The target was an MD-2-related lipid-recognition domain-containing protein from Chironomini, possibly one domain of a longer chain. Proteins of this family typically fold as a β-sandwich that can hold lipid.

Target sequence: MLKIIVSLILIFALTNGQETFWSACQNSNGVAPDLVESDACSGTLCQGQRGTVLRAEVTFTPRQNHNNLEVRVYATILGITVLLPSEPPHDNACNNIFHNNQQQQCPIVGQRQYLWIIDMLIPQSLPALSTRVRYEIWDGTTEVLCAMINAVLT

The binder was a 90-residue minibinder, and each step below tested mutations on the template, meaning the best design so far.

Starting design: NEEDGIVKYVFKFKLDDDDWYLVLNVEVNKKDKKNDDDKITAPAEMKNDDGDEQDLEAILTLKQLKELAEAAEDGDFKDGDGSAEAEIEQ

Complex structures and binding effects alike were computed, not measured in the laboratory.

In the starting model, the binder laid a β-sheet and one helix against a largely nonpolar part of the target. Binder residue E57 paired backbone to backbone with the target's L83, and I59 did the same with T81 while its side chain covered the target's Y74. Binder residues F13 and L15 sat over the target's L78, and L22, L24 and, from the helix, L68 met I80. At the other end, W20, M46 and Q54 lay along the target loop containing S125, L126 and P127. L56 rested against V82.

## Step 1: A58Q, L68F and I88L

A58, on strand 4 of the binder, made only light contact with the target's I80, T81 and V82. L68, on the helix, rested on I80, and I88, on the last strand, had no steady contact. A58Q introduced a longer, polar side chain, L68F a larger aromatic one, and I88L a nonpolar group of similar size. Together they were expected to hurt binding badly, so the template was unchanged. The model did not place the variant reliably, and new contacts could not be read. The added bulk of Q58 and F68 may have been hard to fit, but the three mutations could not be separated.

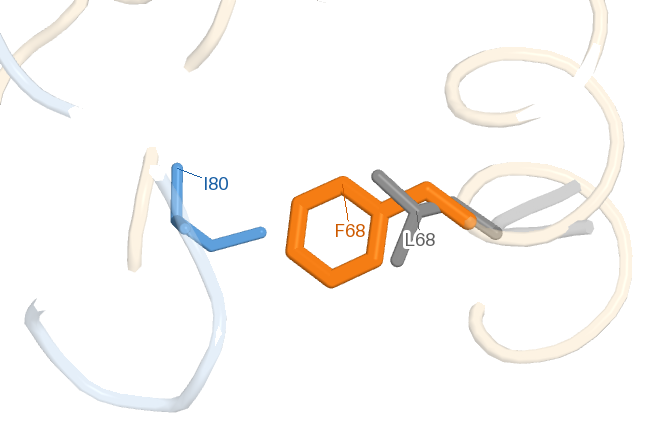
Close-up of L68F near the target's I80, laid onto the earlier pose, with the old side chain in gray, the new one in orange and the target residue in blue. In every panel, a dashed line is a polar contact in that particular model; some don't hold up in repeat predictions, and the text doesn't count them.

## Step 2: L15T, I59T and I88V

L15, on strand 1, touched the target's L78 and P127. I59, on strand 4, covered Y74 and shared backbone hydrogen bonds with T81, while I88 again lacked steady contact. Both threonine mutations replaced a nonpolar side chain with a smaller one carrying a hydroxyl. This variant scored below the template, which was kept. Its placement was too uncertain to show what the new residues touched. Losing nonpolar surface beside Y74 and L78 is a plausible cause, though the share of each mutation is unknown.

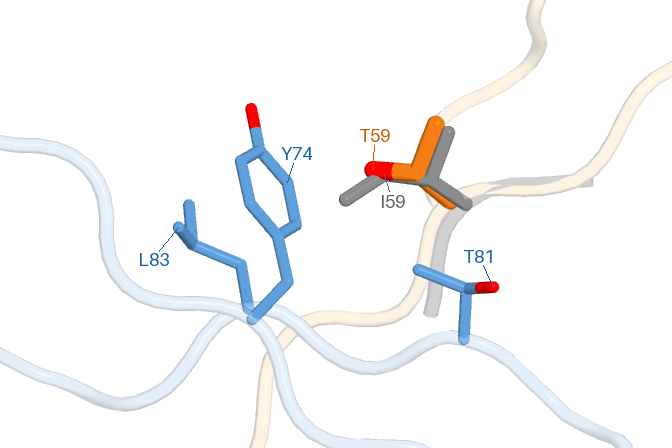
Close-up of I59T, laid onto the earlier pose, with the target's Y74, T81 and L83.

## Step 3: L56M, E57K and D79V

L56 rested on the target's V82. Its neighbor E57 paired with L83 through the backbone and also lay against that residue, whereas D79, on strand 5, had no steady contact. Here leucine became the more flexible methionine, a negative charge became a positive one, and a second acid became nonpolar valine. Computed binding went up, and all three mutations entered the template. M56 still met V82, K57 kept both its pairing and its contact with L83, and V79 touched nothing steadily. L68 even lost its contact with I80. The listed contacts therefore do not explain the predicted gain.

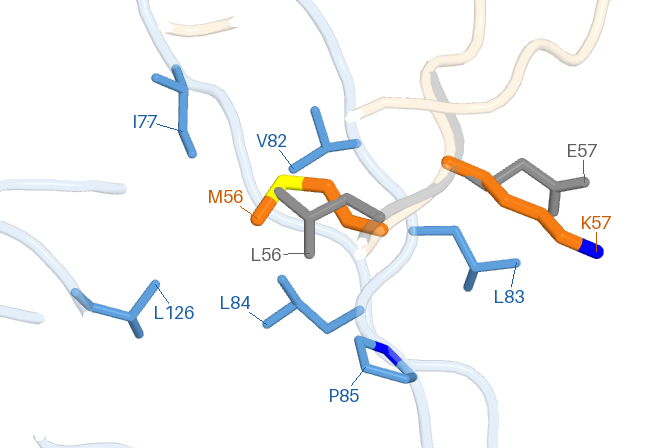
Close-up of L56M and E57K, with the old binder laid onto the new pose, near the target's V82 and L83.

## Step 4: Q54H, I59Y and K78Q

In the new template, Q54 touched the target's L126. I59 lay against Y74 and T81 and kept its backbone pairing with T81, and K78 made no steady contact. The mutations put an aromatic ring at both strand 4 positions and removed the charge at position 78. The result was a large predicted loss, and the template stayed as it was. No dependable pose emerged for the variant. Tyrosine is bulkier and more polar than isoleucine, which may have suited the space at position 59 poorly, but Q54H could also have contributed.

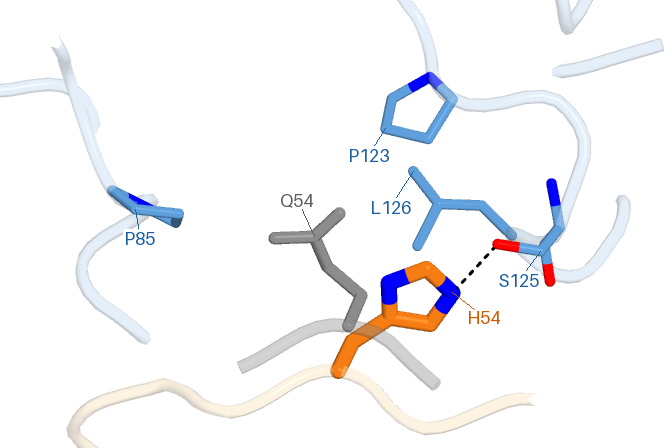
Close-up of Q54H near the target's P85, P123, S125 and L126.

## Step 5: M46V and Q54L

M46, on strand 3, reached the target's I77, L126 and P127, while Q54 touched L126. M46V shortened a nonpolar side chain, and Q54L exchanged a polar one for a nonpolar one of similar size. The pair scored above the template and was carried forward. V46 kept only P127, but L54 now met P85, P123 and L126. The binder also shifted: F13 gained P127 and lost I80, L15 exchanged L78 for L129, and M56 added I77. Leucine probably suited this nonpolar corner better than glutamine, although the shift and M46V prevent a clean assignment.

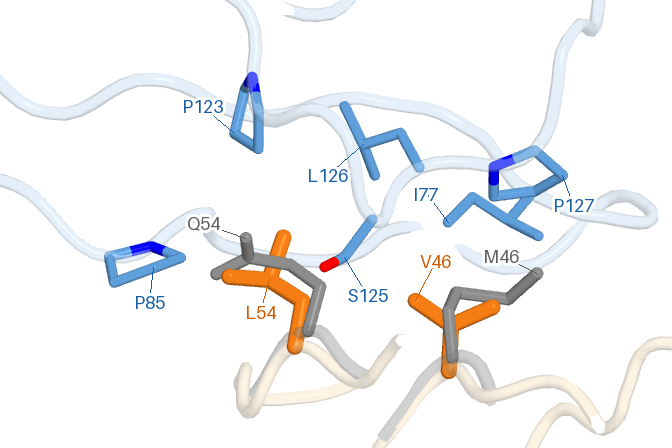
Close-up of Q54L and M46V, with the target's P85, P123, L126 and P127 among the residues drawn.

## Step 6: L15F, E53S and M56Y

L15 now contacted the target's P127, A128 and L129. The backbone of E53 hydrogen-bonded to S125, and M56 lay between I77 and V82. Two larger aromatic residues and a small polar serine took their places. Computed binding went down, so none of the three was kept. F15 did reach I77, L78, P127 and L129, and Y56 met V82, L84 and P85. However, S53 had no steady contact, F13 lost L78 and P127, and D52 lost S125. The two bulky rings may have displaced their neighbors, making their own new contacts a poor bargain.

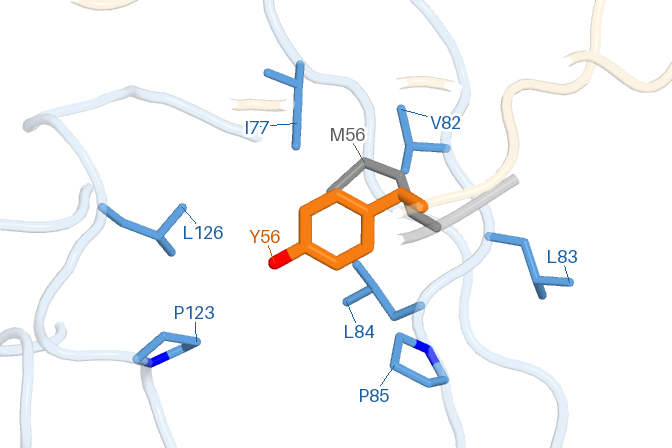
Close-up of M56Y, with the target's I77, V82, L84 and P85 among the residues drawn.

## Step 7: L22F and D52F

L22, on strand 2, touched the target's L78, and D52, on strand 4, lay near S125. Both became phenylalanine, which enlarged a nonpolar side chain in one case and replaced a charged one in the other. The double mutant scored below the template and was set aside. F22 reached I77, I80 and V82, and F52 stayed on S125. The binder's D17 gained a salt bridge to the target's R50, but F13 lost P127 and E53 lost its backbone bond to S125. A nonpolar ring beside polar S125 may have been the weaker exchange; this step alone could not show it.

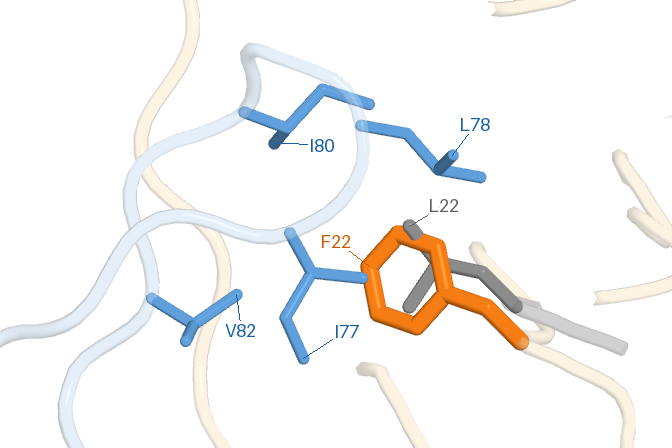
Close-up of L22F with the target's I77, L78, I80 and V82.

## Step 8: D52S, E53R and D55E

These three acids lined strand 4 at the edge of the interface. D52 lay against the target's S125, the backbone of E53 bonded to S125, and D55 only grazed P85. The mutations made position 52 neutral and position 53 positive, and lengthened the acid at 55. Predicted binding was essentially level with the template, which was retained. S52 had only slight contact with S125, R53 had none that was steady, and E55 behaved like D55. The binder's D17 again formed a salt bridge with the target's R50, which may have offset these losses.

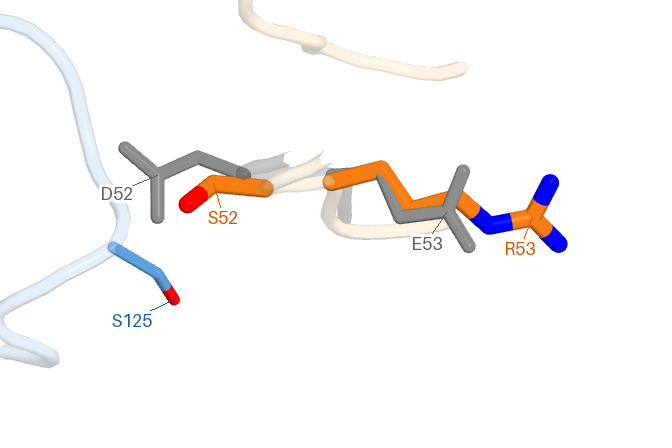
Close-up of D52S and E53R beside the target's S125.

## Step 9: L54F, M56P and Q64L

L54 filled the corner formed by the target's P85, P123 and L126, M56 met I77 and V82, and Q64, on the helix, came only slightly into contact with G79. The mutations brought a larger ring to position 54, proline to 56 and a nonpolar side chain to 64. They were expected to hurt severely, and the template did not change. The variant could not be placed with confidence. Proline lacks the backbone NH used in strand pairing, so M56P is a likely contributor in the middle of strand 4, but it was not tested alone.

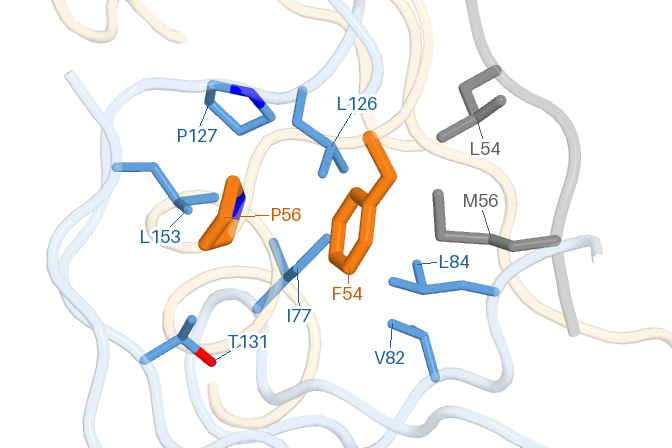
Close-up of M56P and L54F, laid onto the earlier pose, with the target's I77, V82 and L126 among the residues drawn.

## Step 10: F13Y and A58V

F13, on strand 1, covered the target's L78 and P127, while A58 lightly met I80, T81 and V82. F13Y added a hydroxyl to the ring, and A58V added a little nonpolar bulk. Computed binding fell steeply, and the template was left alone. Y13 held L78 and gained I80 but lost P127, while V58 touched the same residues as alanine had. The binder shifted, L15 lost L129, and the backbone of E53 lost its bond to S125. A polar hydroxyl probably fitted this nonpolar surface poorly, though A58V may have helped cause the shift.

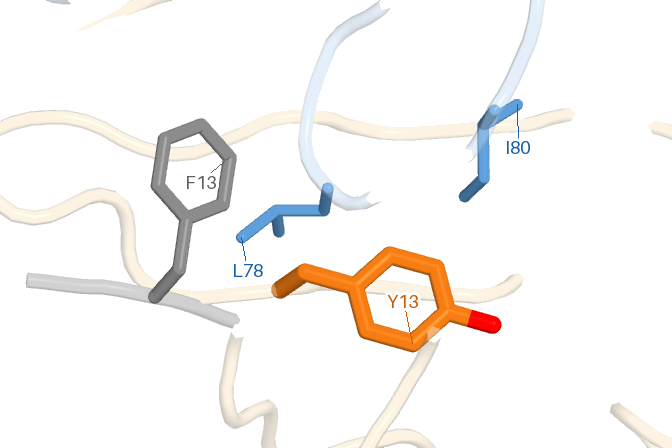
Close-up of F13Y, with the old binder laid onto the new pose, near the target's L78 and I80.

## Step 11: F11A, F13L and Q64H

F11 brushed the target's L78, F13 covered L78 and P127, and Q64 had slight contact with G79. The first two mutations removed aromatic rings from strand 1, and the third placed one on the helix. This combination scored below the template and was not adopted. A11 touched nothing steadily and L13 kept only L78, although H64 gained I80. Elsewhere, L22 exchanged L78 for I77 and I80, and L54 lost P123. The smaller side chains on strand 1 probably covered L78 and P127 less fully.

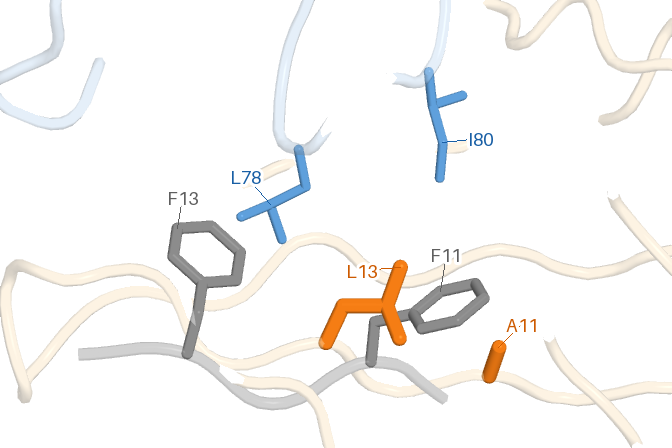
Close-up of F13L and F11A, with the old binder laid onto the new pose, near the target's L78 and I80.

## Step 12: F13L, L15I and I59T

F13 lay on the target's L78 and P127, and L15 on P127, A128 and L129. I59 covered Y74 and paired through its backbone with T81. F13L removed a ring, L15I changed only the branching of the side chain, and I59T substituted a smaller, more polar group. A large drop in computed binding followed, leaving the template in place. The pose was again unreliable, so individual contacts could not be compared. Reduced nonpolar cover at positions 13 and 59 is the simplest inference.

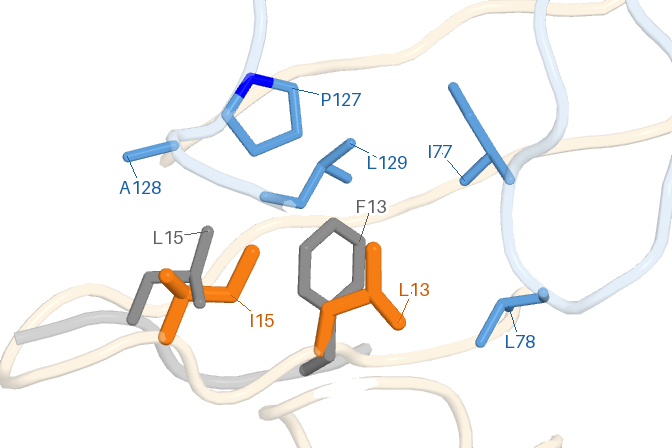
Close-up of L15I and F13L, with the target's L78, P127, A128 and L129 among the residues drawn.

## Step 13: L15T, D18E and L22F

L15 contacted the target's P127, A128 and L129, D18 had no steady contact, and L22 met L78. The mutations introduced a small hydroxyl-bearing residue, a slightly longer acid and a larger nonpolar ring. The variant scored above the template and replaced it. T15 kept P127 and A128, and its side chain hydrogen-bonded to the backbone of A128. F22 spanned I77, L78, I80 and V82, while E18 remained without contact. The broader nonpolar cover from F22 and the new bond from T15 may both have helped, but their effects were not isolated.

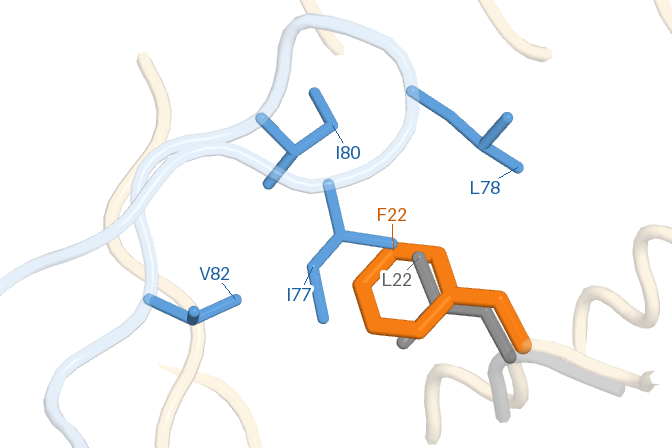
Close-up of L22F with the target's I77, L78, I80 and V82.

## Step 14: D52F and E53T

D52 lay against the target's S125, and E53 now had only marginal contact with it. D52F replaced a charge with a nonpolar ring, and E53T replaced one with a small polar group. Binding was predicted to weaken, so the template stood. F52 remained on S125, T53 had no steady contact, and a shift in the pose cost L54 its contact with P85. The ring thus brought no new target residue to repay that loss, which may explain the lower score.

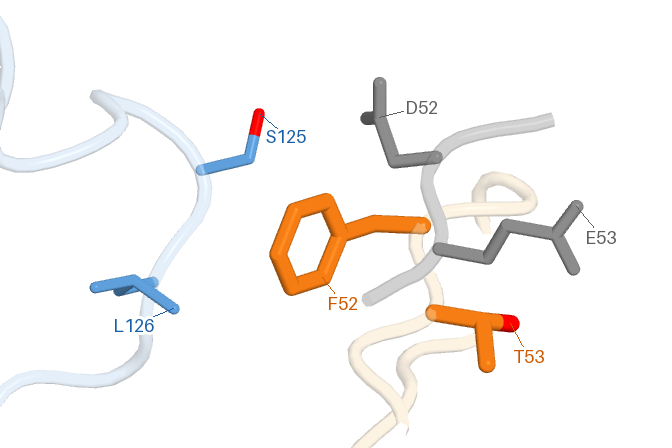
Close-up of D52F and E53T near the target's S125 and L126.

## Step 15: G5N, D52F and D74N

Neither G5, on strand 1, nor D74, on the helix, had steady contact, while D52 again lay on the target's S125. Asparagine replaced the first two, and phenylalanine the third. The mutations are expected to hurt, and they were not retained. N5 and N74 stayed out of contact. F52 touched both S125 and L126, but L54 lost L126. The large ring may simply have taken a place that leucine already used well.

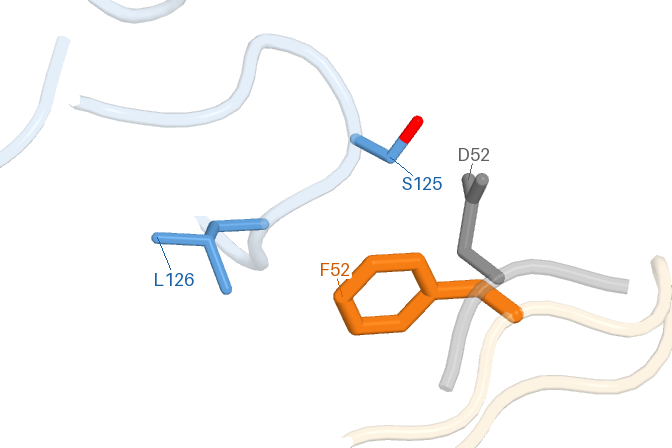
Close-up of D52F near the target's S125 and L126.

## The final design

The template from Step 13 was the best design overall, and it scored far above the starting design. It carried L15T, D18E, L22F, M46V, Q54L, L56M, E57K and D79V.

Final design: NEEDGIVKYVFKFKTDDEDWYFVLNVEVNKKDKKNDDDKITAPAEVKNDDGDELDMKAILTLKQLKELAEAAEDGDFKVGDGSAEAEIEQ

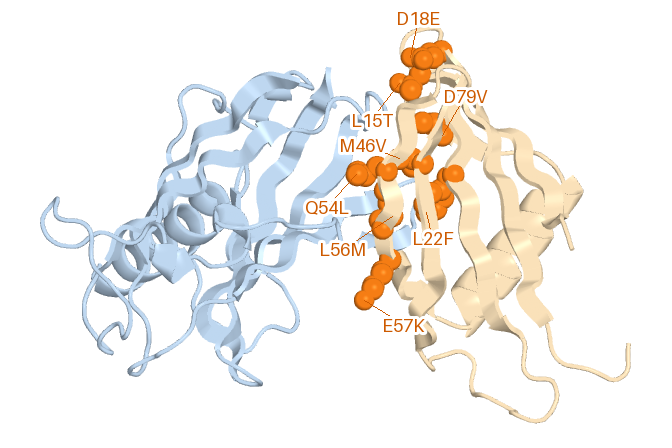
The whole final complex, with the target in pale blue, the binder in pale orange and the side chains that differ from the start shown as orange spheres.

## What this target wants from a binder

The predictions favored a nonpolar binder sheet laid across the target's I77, L78, I80 and V82 and extending to P85, L126 and P127. Position 13 appeared to need phenylalanine, since every variant with tyrosine or leucine there scored lower, always alongside other mutations. Phenylalanine at 22 offered wide cover, but it lost when paired with D52F and won with L15T and D18E, so its value may depend on its partners. Threonine at 15 was similarly mixed: it lost beside I59T and won beside L22F, where it bonded to the backbone of A128.

On strand 4, the predictions favored medium-sized nonpolar side chains: leucine at 54, methionine at 56 and isoleucine at 59. Larger or more polar replacements at these positions all came in losing combinations, as did proline at 56. Backbone pairing at 57 and 59 ran through the best models and seems worth protecting. Lysine at 57 belonged to a winning set, for reasons the contacts do not reveal.

At the edge, aspartate at 52 was a sound choice. Serine there came in a variant that scored level, while phenylalanine appeared in three variants that all scored lower. The broader caution is that a new contact is not a gain in itself: several large side chains found new target residues while their neighbors lost theirs, and the computed binding fell.